# A Nanobody Against an NTPase from Chloroflexota

Target NTPase sequence: MTAPALWLLTGPRGAGKTLFCRRFAEHARAAGWEAAGLLSPAVFENGVKTGILAENLQTGETRPLASAASRPPFDLQLGDWFFDRAALDWGSRVLEDSLPCDLLIVDELGPLELLRAAGWASALPALRQTAYRLGLIVVRTELAANARAALPVAGTIHLDRSSAPEAEALRWWEQLSGDSPA

Starting nanobody sequence: QVKLEESGGGLVQAGGSLRLSCAASERADNVTRMAWFRQAPGAEREFVAVINWATGSTYYADSVKGRFTISRDNAKVTVYLQMNNLKREDTAVYFCAVKVIRYNDGGEYRKVYWGQGTQVTVSS

The site consists mostly of target loops. Pro100 and Ala131 offer nonpolar surface, while Glu34, Asp97, Asp102 and Arg133 supply charges. The nanobody meets them with its binding loops, CDR1 to CDR3, and part of its framework. Numbering is sequential along each chain and follows no antibody scheme. Every structure and outcome here comes from computation, not experiment.

## CDR2 and CDR3 across the site

The first variant combines Tyr59→Phe in CDR2 with Arg110→Tyr in CDR3. The original tyrosine rests on target Tyr132 and Arg133, and the arginine on Gln58. In silico, the pair outperforms the start and becomes the working design. Both positions keep their partners, with Phe59 adding target Pro4 and Tyr110 adding target Thr59. Broader packing may help, as may new hydrogen bonds elsewhere, but neither mutation can be credited alone.

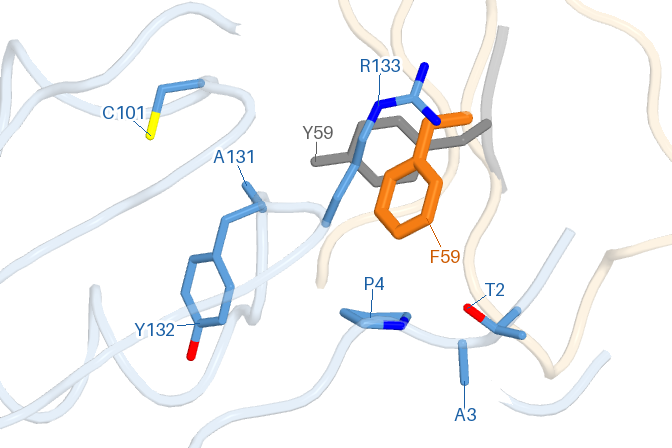
Tyr59→Phe near target Pro4, Tyr132 and Arg133, with the old side chain gray, the new one orange and target residues blue. Throughout, dashed lines are the polar contacts of just the one model drawn; some don't hold up in repeat predictions, and the text doesn't count them.

Lys111→Leu replaces a CDR3 lysine that forms a salt bridge with target Asp97. The variant underperforms severely in silico, and no reliable binding arrangement emerges. Leucine cannot pair with a carboxylate, which suggests that the salt bridge helps anchor the loop.

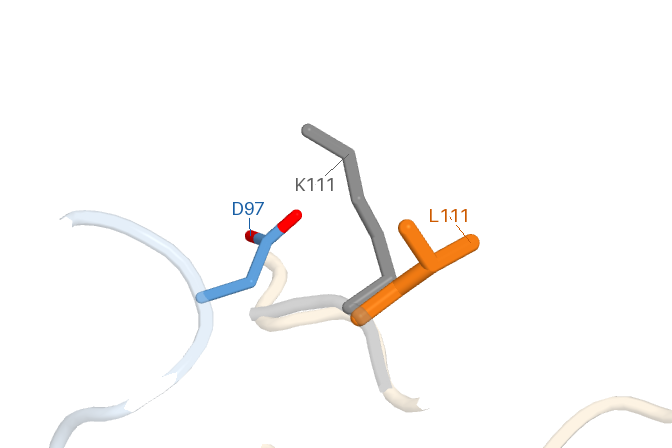
Lys111→Leu beside target Asp97.

Lys99→His alters another CDR3 lysine, which pairs with target Glu34 and hydrogen-bonds to Gln58 and the backbone of Ser98 and Pro100. It underperforms the working design by a wide margin, leaving the modelled complex uncertain. Histidine is shorter and mostly neutral, so it probably cannot serve the same set of acceptors.

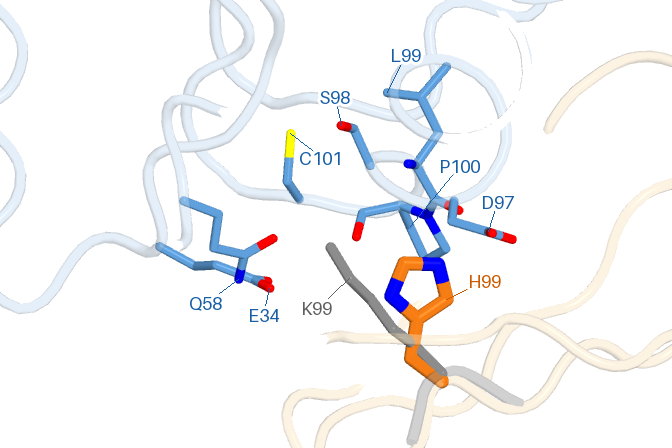
Lys99→His, overlaid on the working design's pose, near target Glu34, Gln58, Ser98 and Pro100.

## The segment from target Asp97 to Asp102

The next variant joins Arg33→Tyr in CDR1 with the reversion Phe59→Tyr. Arg33 lies against target Glu34 and Pro100 and forms salt bridges with Glu34 and Asp102, while Phe59 touches Pro4, Tyr132 and Arg133. Together the mutations underperform heavily in silico. Tyr33 exchanges the salt bridges for hydrogen bonding to Asp102, and Tyr59 leaves Pro4 and bonds to the target backbone. Binder Ser57 also loses its hydrogen bond to Arg133. The new contacts may come at the cost of the overall fit, though this variant cannot show which mutation is responsible.

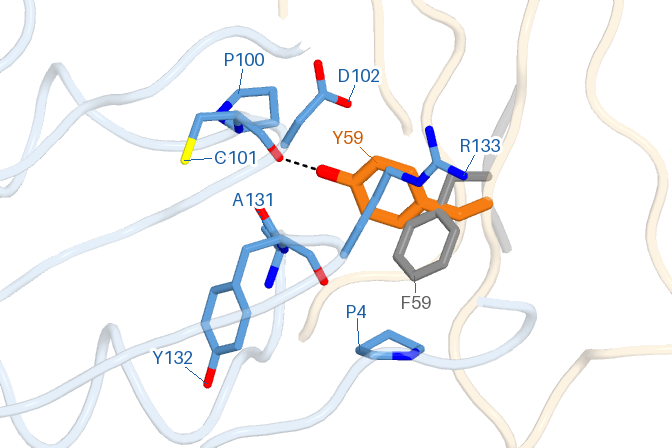
Phe59→Tyr among target Pro4, Cys101, Ala131, Tyr132 and Arg133.

Val112→Leu lengthens a CDR3 residue that nestles against target Asp97 and hydrogen-bonds to it through the backbone. This variant underperforms in silico. The backbone bond survives, but the packing disappears, along with framework hydrogen bonds to target Gln129. The compact valine seems to fit this spot better.

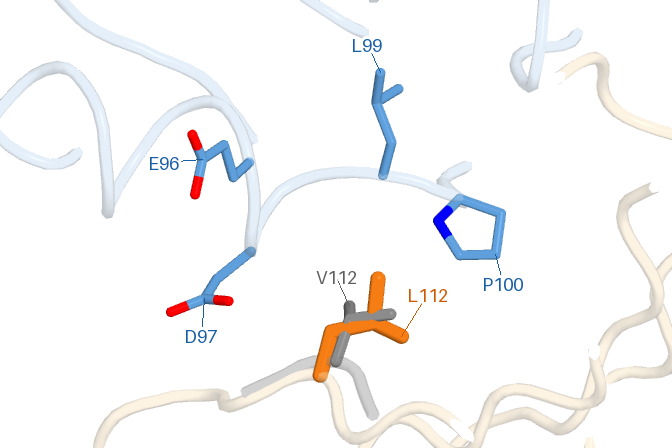
Val112→Leu near target Glu96, Asp97, Leu99 and Pro100.

In CDR2, Val50→Pro changes a side chain that sits on target Pro100. The result underperforms the working design in silico. Proline keeps that contact, but binder Arg33 loses its packing against Glu34, and framework residues Phe37 and Arg45 lose contacts with target Gln129. Its constrained backbone and missing amide hydrogen may distort the surrounding strand.

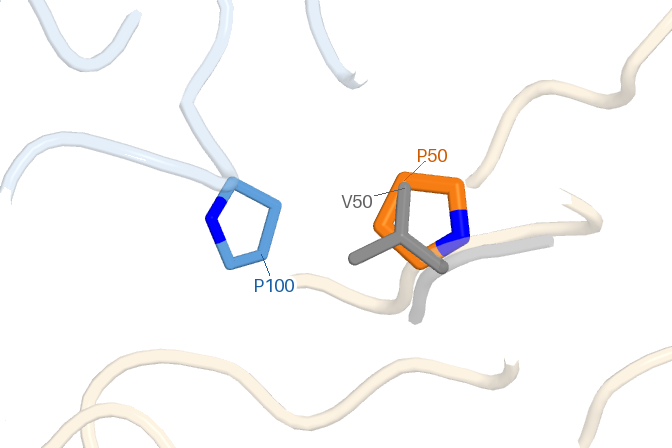
Val50→Pro against target Pro100.

Lys99→Gln puts a neutral amide in place of the charge that engages target Glu34, Gln58 and the nearby backbone. In silico it underperforms drastically, with no dependable placement on the target. Glutamine can still donate hydrogen bonds, so polarity alone appears insufficient without lysine's charge and reach.

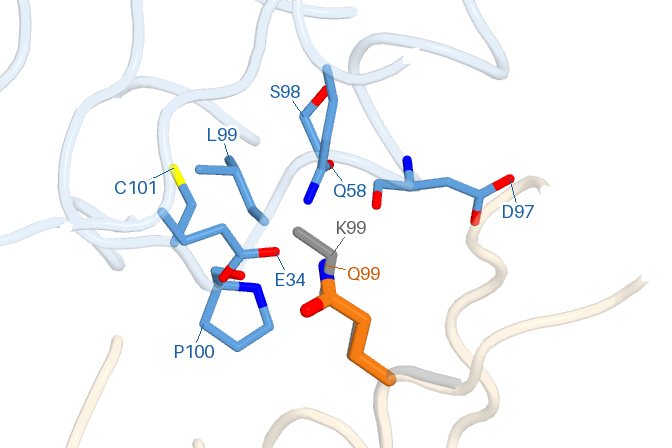
Lys99→Gln, superimposed on the working design's pose, near target Glu34, Gln58, Ser98 and Pro100.

Val50→Tyr brings an aromatic ring to the valine's place on target Pro100. The variant outperforms in silico and becomes the working design. Tyr50 retains Pro100, extends onto Cys101, and hydrogen-bonds to the Cys101 backbone, Asp102 and Arg133. Although framework bonds to target Gln129 are lost, tyrosine plausibly suits a nonpolar patch with a polar rim: the ring covers the patch and the hydroxyl reaches the rim.

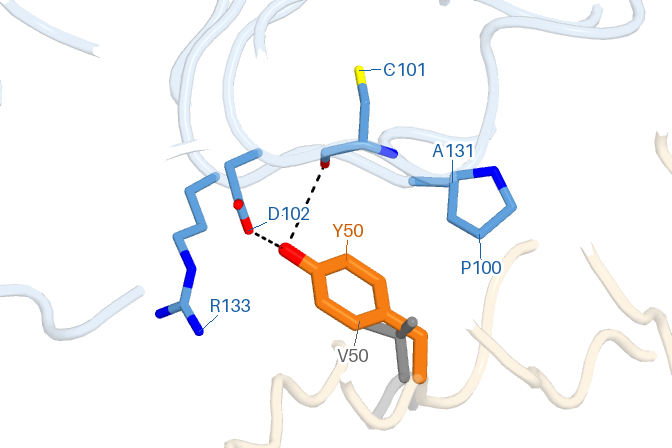
Val50→Tyr among target Pro100, Cys101, Asp102, Ala131 and Arg133.

## The middle of CDR3

Gly107→Thr adds a side chain where the binder has no persistent contact with the target. Computed performance is about unchanged, and the working design keeps glycine. Threonine finds no lasting partner either, which probably explains the indifference.

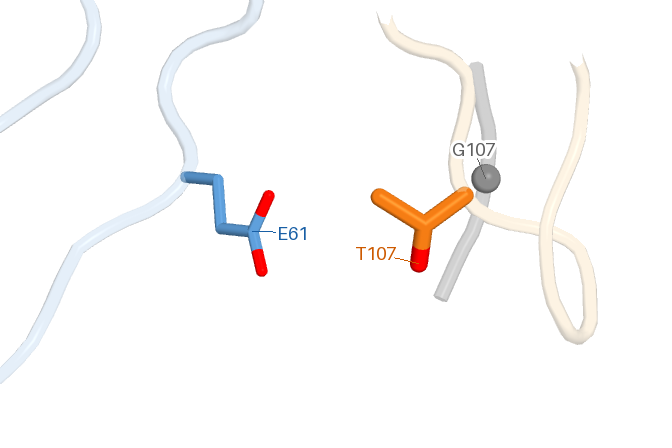
Gly107→Thr shown with target Glu61.

## Around target Glu34 and Pro100

Arg33→Glu reverses the charge of the CDR1 residue that covers target Pro100 and pairs with Glu34 and Asp102. The variant underperforms sharply in silico and yields no trustworthy complex. Repulsion between the new carboxylate and the target's acids is the likely cause.

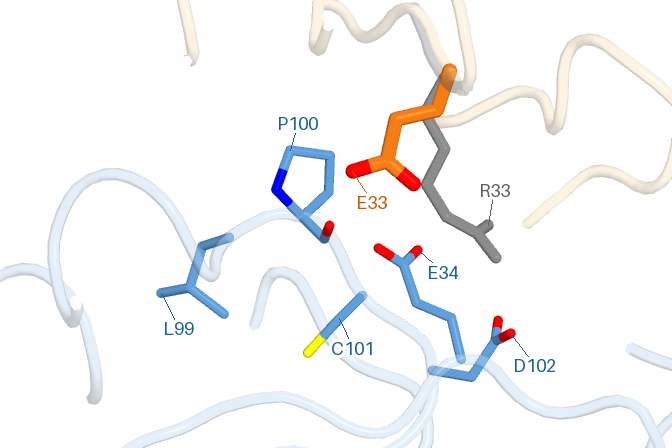
Arg33→Glu, overlaid on the working design's pose, near target Glu34, Pro100 and Asp102.

Arg33→Met replaces the same salt-bridging arginine with a flexible, uncharged chain. It outperforms the working design in silico and is carried forward. Met33 lies against target Glu34, Pro100 and Cys101. Meanwhile binder Thr32 gains a hydrogen bond to Glu34, and Tyr50 adds packing against Asp102 and Ala131. The salt bridges at position 33 are thus dispensable in this background, perhaps because methionine fills the space without burying a charge while its neighbors satisfy the acids.

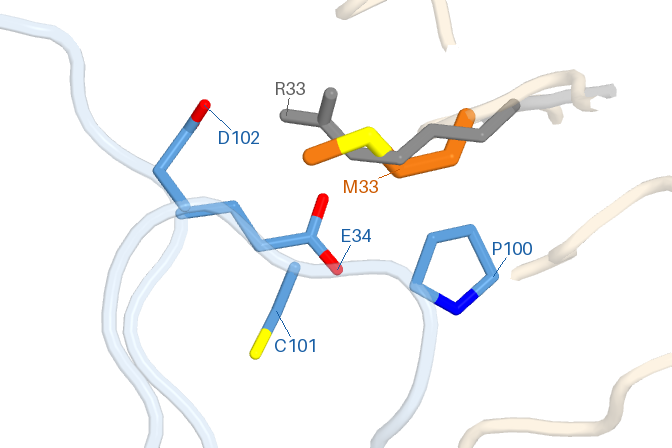
Arg33→Met beside target Glu34, Pro100, Cys101 and Asp102.

Thr55→Tyr and Lys99→Arg arrive together. Thr55, in CDR2, touches target Gly32, while Lys99 engages Glu34, Gln58, Ser98 and Pro100. In silico, the combination underperforms. Tyr55 still touches Gly32, and Arg99 keeps the Glu34 salt bridge and the Gln58 bond, but its bonding to the target backbone shifts from Ser98 and Pro100 to Asp97. Binder Ser57 also releases Arg133. Arginine's broader tip may fit less well, although the tyrosine could also be responsible.

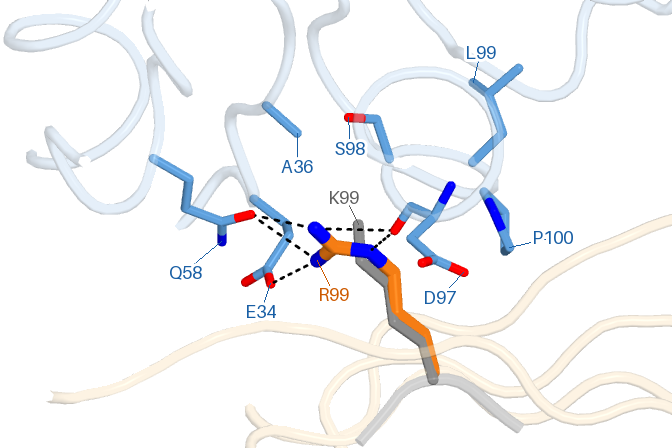
Lys99→Arg among target Glu34, Gln58, Asp97, Ser98 and Pro100.

Ala35→Asp changes a small CDR1 residue that only grazes target Pro100. This variant greatly underperforms in silico, and its position on the target is unresolved. A larger, charged group is probably hard to accommodate beside the proline ring, especially in an acidic neighborhood.

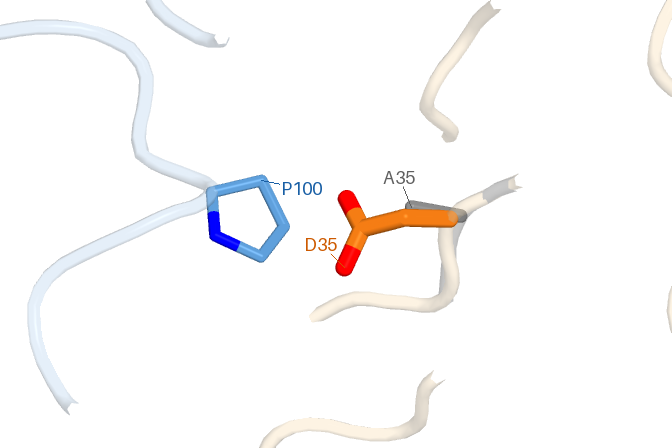
Ala35→Asp, placed on the working design's pose, beside target Pro100.

## The flanks at target Gln58 and Tyr132

Lys99→Asn and Tyr110→Thr shorten two CDR3 side chains. The lysine links target Glu34, Gln58 and the nearby backbone, and the tyrosine leans on Gln58 and Thr59. The pair underperforms steeply in silico, giving no credible arrangement from which to read contacts. Losing lysine could suffice, judging by the other variants at position 99, but the effect of Thr110 cannot be separated.

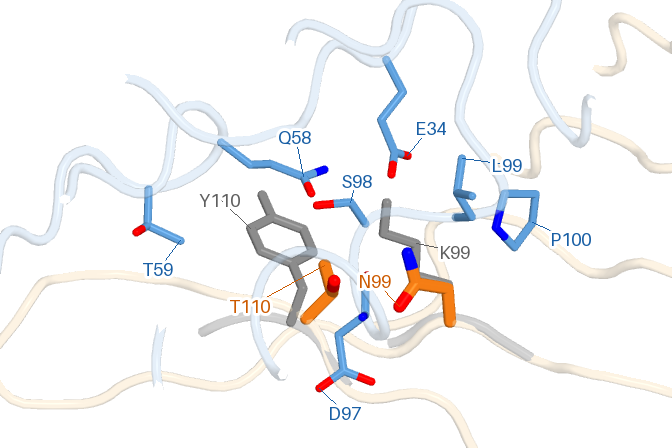
Lys99→Asn and Tyr110→Thr, overlaid on the working design's pose, near target Glu34, Gln58, Thr59 and Ser98.

Phe59→Tyr, now alone, restores a hydroxyl to the ring that touches target Pro4, Tyr132 and Arg133. The variant runs about level with the working design in silico, and phenylalanine stays. Tyr59 loses Pro4 but keeps the other partners, so either ring appears adequate. This hints that the mutations at positions 110 and 33 drove the earlier paired outcomes involving position 59, although the background has since changed.

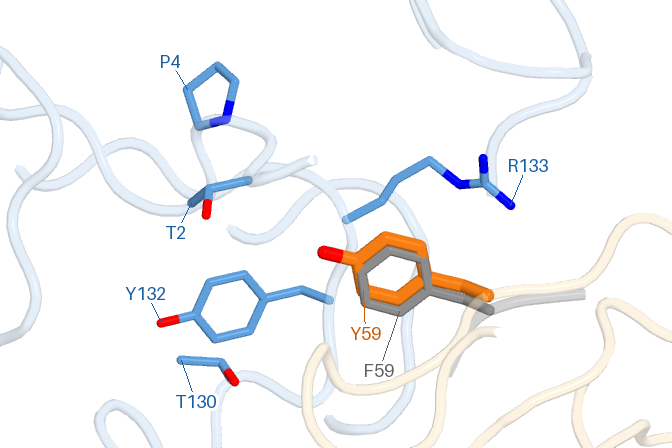
Phe59→Tyr near target Pro4, Tyr132 and Arg133.

## The interface as a whole

The best design carries Arg33→Met, Val50→Tyr, Tyr59→Phe and Arg110→Tyr. It far outperforms the starting nanobody in silico, and its interface is predicted with confidence.

Final nanobody sequence: QVKLEESGGGLVQAGGSLRLSCAASERADNVTMMAWFRQAPGAEREFVAYINWATGSTFYADSVKGRFTISRDNAKVTVYLQMNNLKREDTAVYFCAVKVIRYNDGGEYYKVYWGQGTQVTVSS

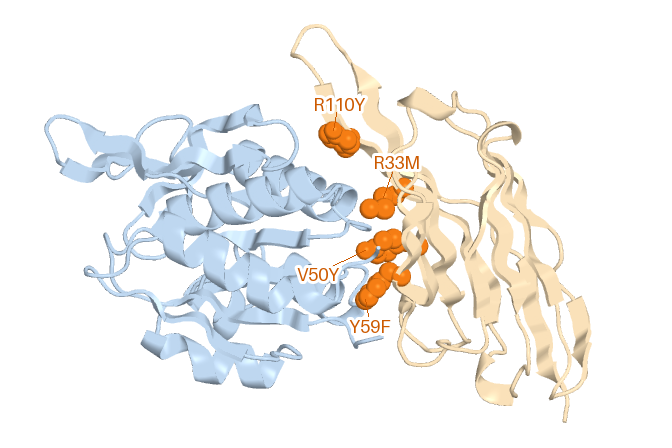
The final complex, with the target pale blue, the binder pale orange and side chains that differ from the start as orange spheres.

The predictions favor a binder that covers target Pro100 and Cys101 with uncharged side chains while satisfying the surrounding acids. Flexible methionine at position 33 and hydrogen-bonding tyrosine at 50 provide the cover. In CDR3, the favored anchors are Lys99 for target Glu34 and the nearby backbone, and Lys111 with compact Val112 for target Asp97. Aromatic rings at binder positions 59 and 110 line the flanks, with either phenylalanine or tyrosine serving at 59.

The predictions disfavor acidic residues at binder positions 33 and 35, proline at 50, leucine at 112, and uncharged replacements for either anchoring lysine.